# Side-chain replacements in a minibinder against a Pseudomonas dehydrogenase

The target is a dehydrogenase from an unclassified Pseudomonas, possibly just one domain of it.

Target sequence: MNMPTQLQAYAAAQALVDALDRRDTDTLQQGFCISDAVLEEVYQALDDSFDPGSRLSLAPVALAFAERGGQRRFIDLYQQNDQAVALDCVLFADGQPSETAVYLALHQVDGQWLAHYKYIGH

Starting binder: NEEEEERRVMRELKEELEKLADEFPDFDPEKFDEYKRLIMKQFEEGIKQGVSPEEAAKYLVEELKKIKEQAENQ

Predicted complex (target, then binder):
């Protein structure tokens, strides 16, 4: 199975997290295929996890995939099964890692790696 | 000093990105520009978080080379 590079995976995840940060409903629904019902759950999870006005981001790419001495990587890229690439991304709030992560699947369409939202949580 | 080293490494990074752009004329120019913008932003973000300029630039150039190699093998 083809695996994305770290930069390819990061670009796909950053697009989704930027849309979450902006609460960009159109991008989340059309670009990431998130249904209305799921998006309500996502916004509620963000409201439960972060203070109003917090700016969401990912770890800087140079640090995101590195091992952290037994601690959770900020972004974990792995093959979940023969047909699935997974990306577990710790969300940063105002430049600091949080307890909340977004969980993505990646798939390739016409040579381009695209993210699909799975879950947000701990 | 560290700011002078950062600016030198940033300049070298930009030069390497332009070199890779010239070696990669068939790559979608809009997609390449997206990667360039991401790389420059992430260079600065890595330095803010304590990554040395040399390590950040080296990492970013190697990742772009991997993407170039994938595109060439299609």
């Amino acid at each position: 199975m083809n695996m994305p590079t770290q930069l390819q995976a990061y670009a796909a995840a950053q697009a989704l997290v930027d849309a979450l940060d902006r609460r960009d409903t159109d991008t989340l629904q059309q670009g990431f295929c998130i249904s209305d019902a799921v998006l309500e759950e996502v916004y509620q999870a963000l409201d439960d996890s972060f203070d109003p006005g917090s700016r969401l981001s990912l770890a800087p790419v140079a640090l995101a995939f590195a091992e952290r001495g037994g601690q959770r990587r900020f972004i974990d890229l792995y093959q979940q099964n023969d047909q699935a690439v997974a990306l577990d991304c710790v969300l940063f709030a105002d430049g600091q890692p949080s307890e909340t992560a977004v969980y993505l699947a990646l798939h390739q369409v016409d040579g381009q790696w695209l993210a699909h939202y799975k879950y947000i949580g701990h | 000093n560290e700011e002078e080293e950062e600016r030198r490494v940033m300049r070298e990074l930009k030069e390497e990105l332009e070199k890779l752009a010239d070696e990669f004329p068939d790559f979608d120019p809009e997609k390449f520009d997206e990667y360039k913008r991401l790389i420059m932003k992430q260079f600065e973000e890595g330095i803010k978080q304590g990554v040395s300029p040399e390590e950040a630039a080296k990492y970013l150039v190697e990742e772009l080379k991997k993407i170039k190699e994938q595109a060439e093998n299609q």

All structures and binding changes described here were computed, not measured in the lab.

## Mutant 1: K68M

Lys68, in the binder's third helix, made no steady contact with the target. With methionine there, the binder was predicted to bind better than the starting design. Met68 made no steady contact either, so any benefit was probably indirect. This mutant became the baseline, the best design so far and the one on which new replacements were made.

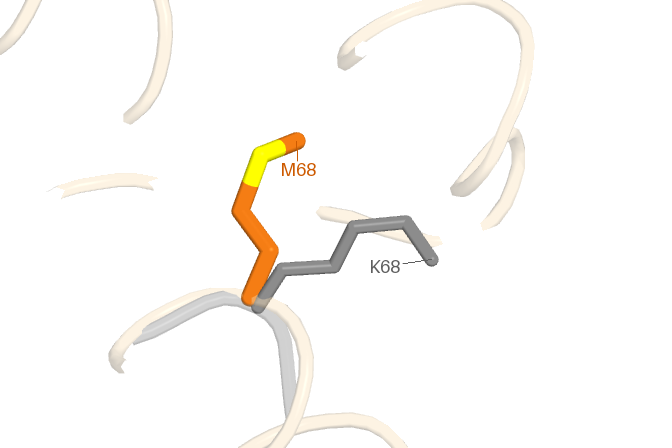
K68M, with the old side chain in gray and the new one in orange; target residues, blue in these close-ups, are too distant to appear. Throughout, dashed lines are the polar contacts of just the one model drawn; only those that persist from model to model count as bonds in the text.

## Mutant 2: Q49Y

The binder's Gln49, in helix 2, lay against target residues Pro60 and Leu63 and hydrogen-bonded to the backbone of Gly95. The calculation strongly disfavored tyrosine, and the baseline stood. Tyr49 kept all those interactions and added packing against the target's Phe92 and Gly95, so its contacts did not explain the result.

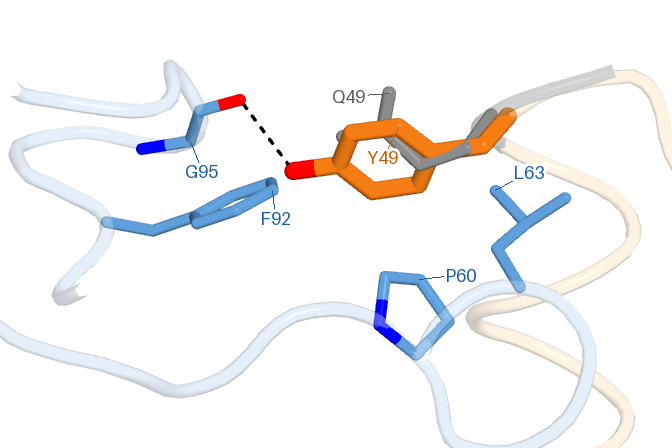
Q49Y with target residues Pro60, Leu63, Phe92 and Gly95.

## Mutant 3: K66E

Lys66, in the binder's helix 3, only grazed the target's Thr5. Reversing its charge gave a mutant predicted to bind far worse, which was dropped. The complex could not be modelled with confidence. Lysine's long chain or positive charge may have mattered more than so light a contact suggested.

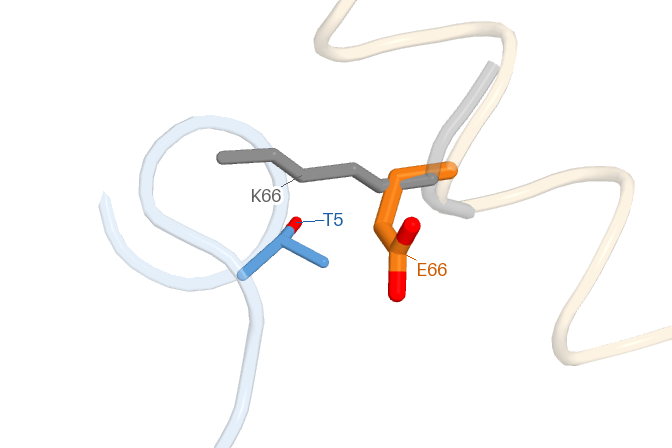
K66E with the target's Thr5.

## Mutant 4: V51W+Q70L

Val51, in the loop between binder helices 2 and 3, rested on the target's Ala62 and Leu63. Gln70, in helix 3, brushed the target's Met3, Thr5 and Gln8. The double mutant was heavily disfavored by the calculation and was not kept.

No reliable binding arrangement emerged. Tryptophan may have been too bulky for valine's place, or leucine may have removed a useful polar group, but the two effects could not be separated.

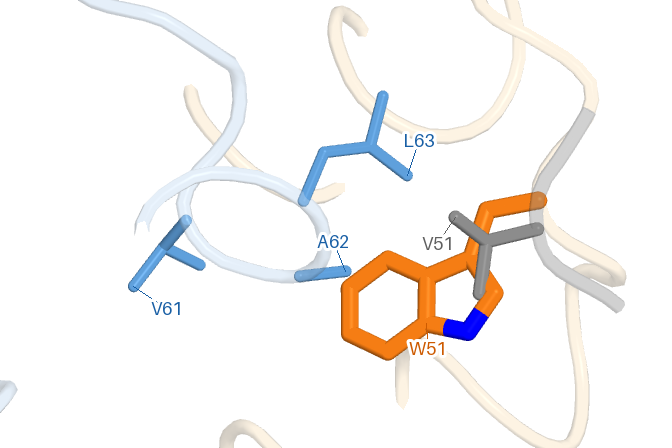
V51W with target residues Val61, Ala62 and Leu63.

## Mutant 5: K66S

Here the binder's Lys66, with its light touch on target Thr5, became a small, neutral serine. Predicted binding was far worse, and lysine stayed. Once more the binder had no trustworthy placement. Since serine and glutamate fared alike, the likely common cause was the loss of lysine's reach or charge.

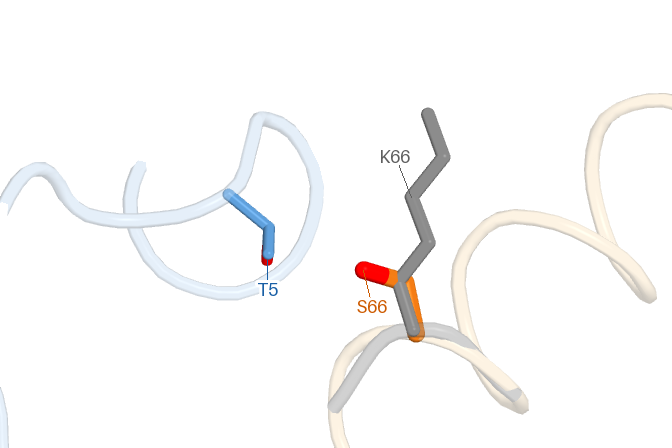
K66S with the target's Thr5.

## Mutant 6: Q42K

Gln42, in the binder's helix 2, packed against the target's Tyr10 and Val61, hydrogen-bonding to Tyr10 and to the Val61 backbone. Lysine was strongly disfavored by the calculation, leaving the baseline unchanged.

The mutant could not be placed confidently on the target. Glutamine's neutral amide can both donate and accept hydrogen bonds, whereas lysine is longer, charged and only a donor, so it probably could not reproduce the same pair of bonds.

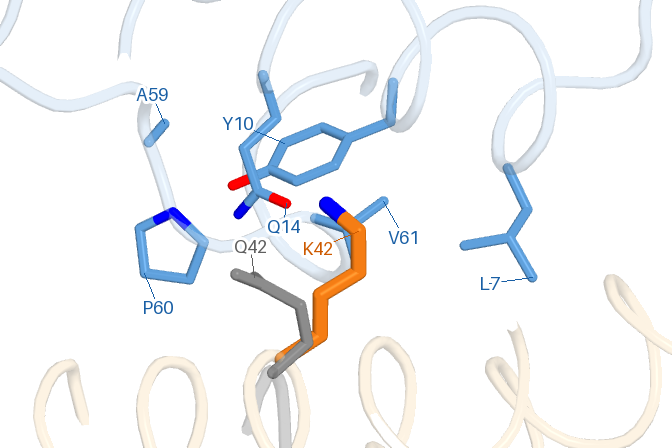
Q42K laid onto the baseline's pose, with target residues including Tyr10, Gln14 and Val61.

## Mutant 7: N1S+D33A

Neither Asn1, at the binder's N-terminus, nor Asp33, in helix 2, had a steady partner on the target. Replacing both left predicted binding about the same, and the baseline was retained. Ser1 and Ala33 also stayed clear of the target, which probably accounted for the lack of effect.

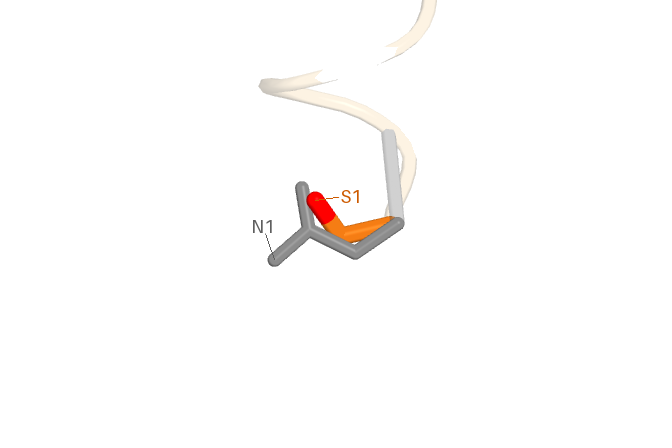
N1S, with no target residue near enough to be drawn.

## Mutant 8: K31V

Lys31, in the binder's helix 2, made only glancing contact with the target's Gln112. The calculation favored valine, and the new baseline carried K31V together with K68M. Val31 had no steady target contact. Removing a flexible, charged side chain from the periphery may have helped, though no new interaction accounted for the gain.

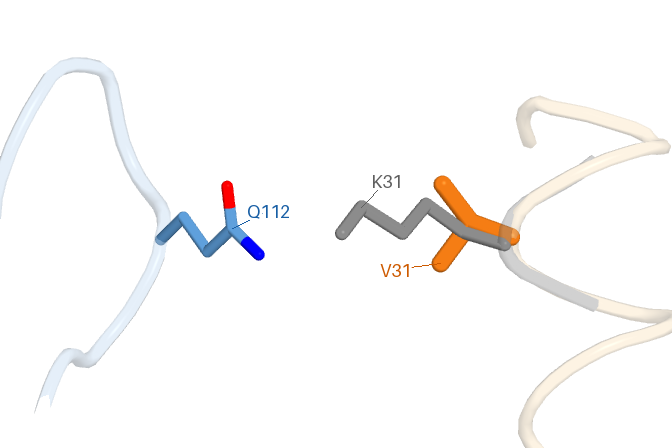
K31V with the target's Gln112.

## Mutant 9: E63P

The binder's Glu63, in helix 3, lay against the target's Gln6 and Leu7 and hydrogen-bonded to the backbone of both. The proline mutant was predicted to bind far worse and was discarded.

Its position on the target was uncertain. Proline has no carboxylate to accept those hydrogen bonds, and it tends to kink helices because it lacks a backbone NH. Either could have undermined this part of the interface.

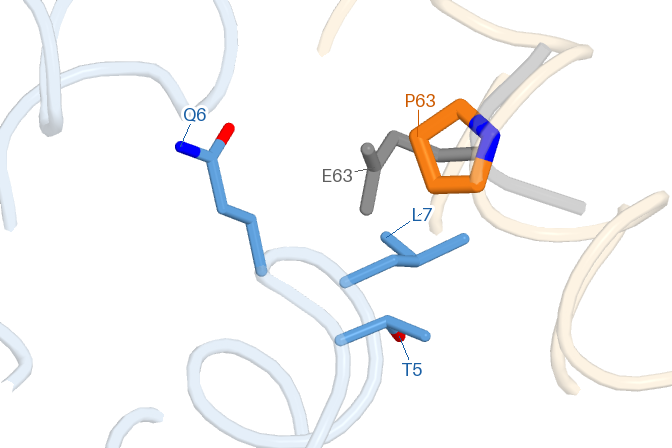
E63P laid onto the baseline's pose, with target residues Thr5, Gln6 and Leu7.

## Mutant 10: Q49Y

This replacement was now made on the baseline containing Val31, where the binder's Gln49 still met target Pro60, Leu63 and the Gly95 backbone. The calculation again disfavored it by a wide margin, and it was set aside. As before, Tyr49 preserved the hydrogen bond and extended its packing to Phe92 and Gly95. A longer list of contacts did not guarantee better predicted binding.

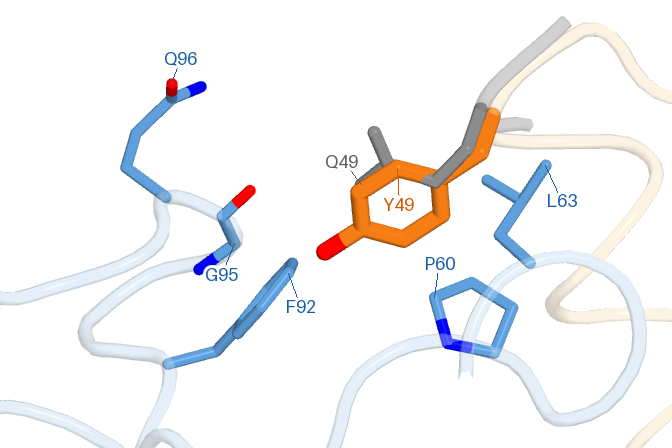
Q49Y with target residues Pro60, Leu63, Phe92, Gly95 and Gln96.

## Mutant 11: E45M

Glu45, in the binder's helix 2, leaned on the target's Pro60. With methionine the binder was predicted to bind worse, so glutamate remained.

Met45 still touched Pro60, but the hydrophobic side chain found no additional partner. Elsewhere, the binder's Glu63 lost its packing against target Gln6, suggesting a small shift in how the binder sat.

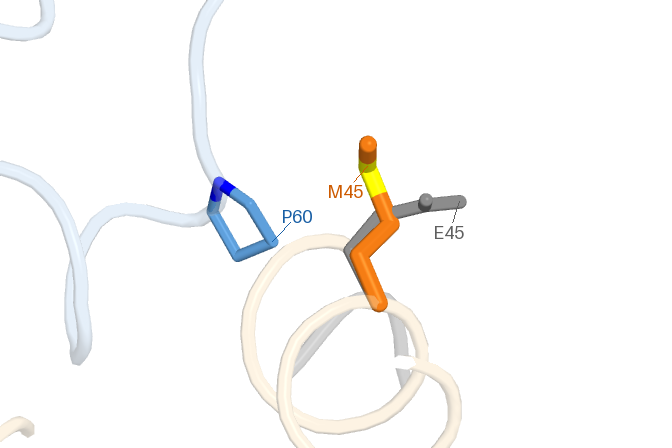
E45M with the target's Pro60.

## Mutant 12: Q42M

The binder's Gln42, which bridged target Tyr10 and the Val61 backbone with hydrogen bonds, was exchanged for a nonpolar side chain of similar size. The calculation came out strongly against this mutant, and it went no further.

Met42 packed against the target's Leu7, Tyr10, Ala11 and Val61 but made neither hydrogen bond. The surrounding interface also rearranged. Binder Leu38 lost Leu7 and Ala11, and binder Glu45 lost Pro60. Meanwhile, binder Val51 reached Pro60, and binder Lys41 packed on Gln14 and formed a salt bridge with the target's Asp18. These gains apparently could not make up for the amide, which may have held helix 2 in register.

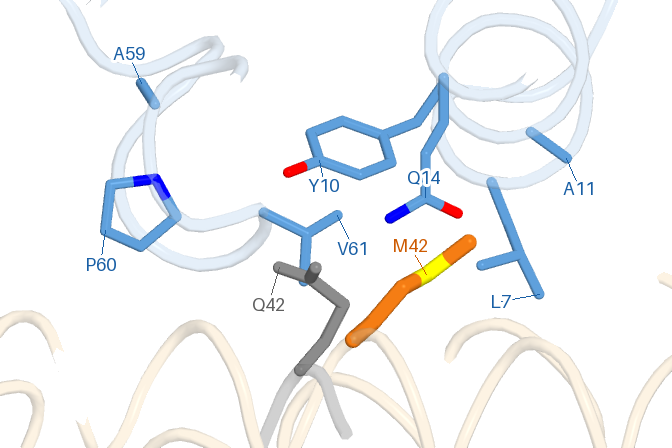
Q42M with target residues including Leu7, Tyr10, Ala11 and Val61.

## Mutant 13: K41E+Q49Y

Both replacements lay in the binder's helix 2. Lys41 had just reached the target's Gln14, while Gln49 contacted Pro60, Leu63 and the Gly95 backbone. The pair was predicted to bind better and joined K31V and K68M in the baseline.

Glu41 hydrogen-bonded to Gln14, whose amide is a natural donor for a carboxylate. Tyr49 made the same contacts as in its earlier appearances, including Phe92, and the binder's Lys66 settled against target Thr5.

This mutant differed from mutant 10 only by K41E, so that replacement made the difference when Tyr49 was present. Perhaps the new hydrogen bond steadied helix 2 in a position that suited the ring. K41E was not tested alone, leaving it unknown whether tyrosine added anything.

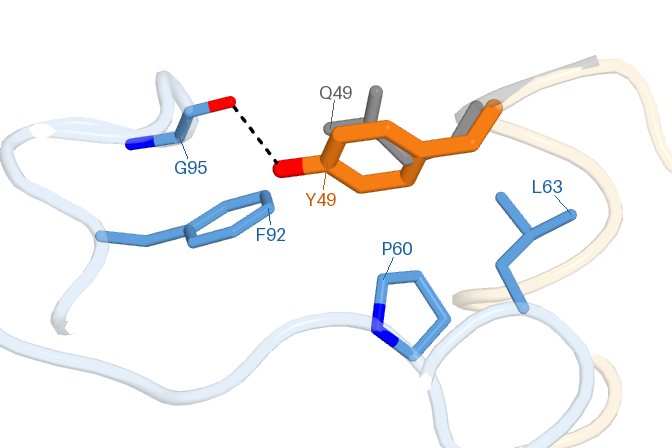
Q49Y with target residues Pro60, Leu63, Phe92 and Gly95.

## Mutant 14: Q42Y

An aromatic ring took the place of the binder's Gln42, the hydrogen-bonding partner of target Tyr10 and Val61. Binding was predicted to be far worse, and the baseline held. No dependable model of the complex resulted. Tyrosine's hydroxyl can donate and accept, but it sits at the end of a large, rigid ring that probably could not match the amide's geometry.

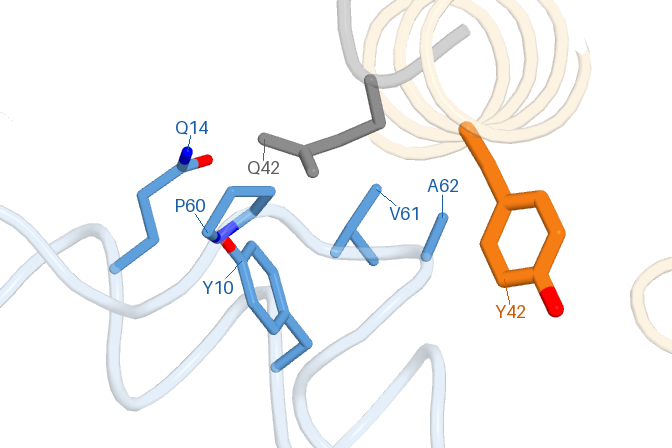
Q42Y with target residues including Tyr10, Pro60 and Val61.

## Mutant 15: G46F

Gly46, in the binder's helix 2, lay just within reach of the target's Pro60. Phenylalanine was sharply disfavored by the calculation and was not adopted. The binding arrangement became uncertain. Glycine has no side chain, so its faint contact may have marked a close approach with no room for a ring.

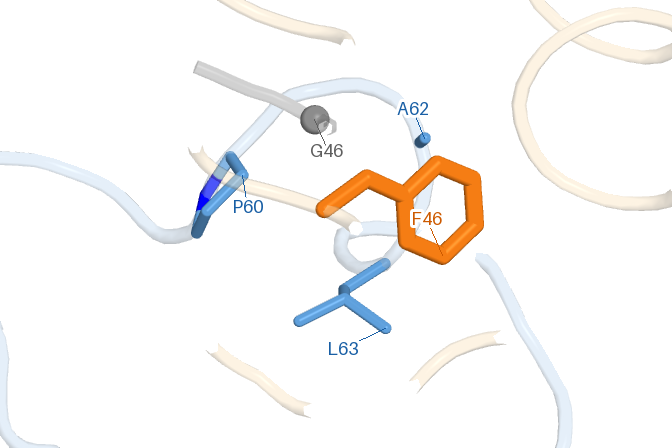
G46F with target residues Pro60, Ala62 and Leu63.

## Mutant 16: Q42E

Glutamate kept the shape of the binder's Gln42, wedged against target Tyr10 and Val61, while turning its amide into a carboxylate. This mutant was predicted to bind far worse, so glutamine was kept.

The calculation found no convincing placement for it. A carboxylate cannot donate a hydrogen bond, and its charge is costly to bury. Together with the lysine, methionine and tyrosine results, this suggested that the site needed the neutral amide itself.

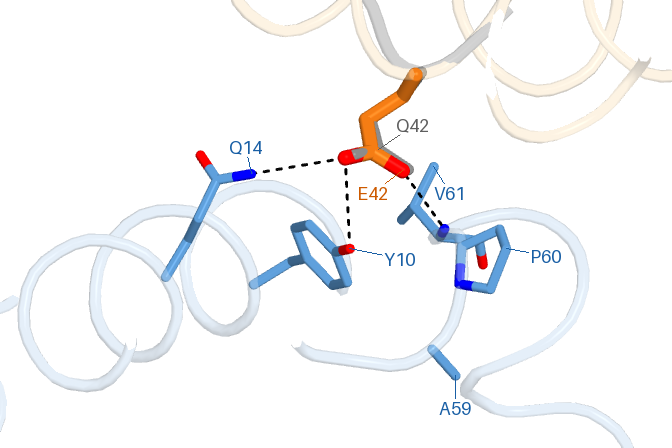
Q42E with target residues including Tyr10, Gln14 and Val61.

## Mutant 17: G46M

The binder's Gly46, lightly touching target Pro60, was replaced with a flexible methionine. The calculation strongly disfavored the change, and the baseline was left as it was.

Met46 reached the target's Ala62, but binder Val51 lost its own contact there. Binder Tyr49 also lost Phe92, and binder Glu41 lost its hydrogen bond to Gln14. Added bulk probably pushed helix 2 away, in keeping with the phenylalanine result.

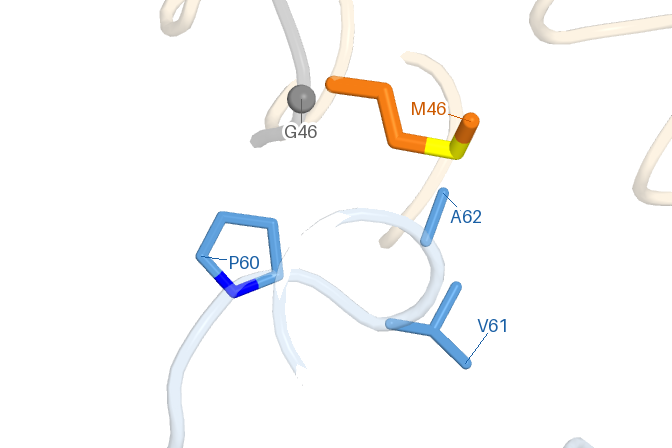
G46M with target residues Pro60, Val61 and Ala62.

## The resulting design and what the target wants

The best design was mutant 13, carrying K31V+K41E+Q49Y+K68M. It was predicted to bind far better than the starting binder, with a confidently modelled interface.

Final binder: NEEEEERRVMRELKEELEKLADEFPDFDPEVFDEYKRLIMEQFEEGIKYGVSPEEAAKYLVEELKKIMEQAENQ

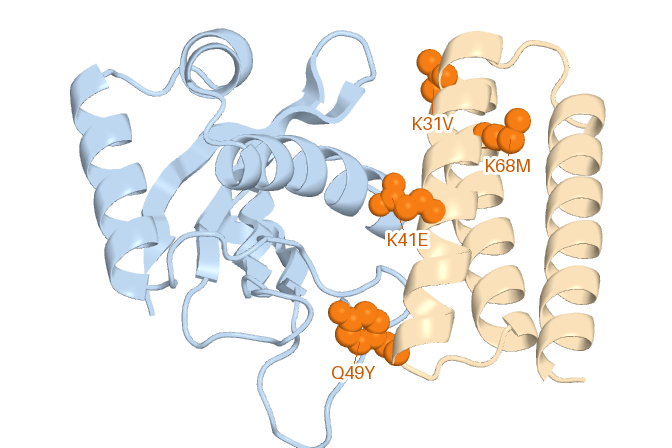
The final complex, with the target in pale blue, the binder in pale orange and the side chains that differ from the start as orange spheres.

The predictions favored a binder that gripped both the target's N-terminal helix and its loop from Pro60 to Leu63. The binder's Tyr35, Leu38, Ile39 and Ile67 provided hydrophobic packing around target Leu7. Binder Tyr59 spanned the two regions, hydrogen-bonding to Gln6 and resting on Val61 and Ala62, while binder Val51 covered Ala62 and Leu63. Of these, only Val51 was varied, and never alone, so their roles were inferred from the models.

The clearest preferences on the binder were a neutral amide at position 42, linking target Tyr10 to the Val61 backbone, and glycine at 46, beside target Pro60. The calculation also preferred Glu63 against the target's Gln6 and Leu7 backbone, a long, positive Lys66 near Thr5, and glutamate over methionine at 45. It favored Glu41 facing target Gln14 in combination with Tyr49, and it favored Val31 and Met68, although neither made steady contact.

The predictions argued against trading the binder's Gln42 hydrogen bonds for packing or charge, adding bulk at 46, putting proline at 63, replacing Lys66 with serine or glutamate, combining Trp51 with Leu70, or introducing Tyr49 while Lys41 remained.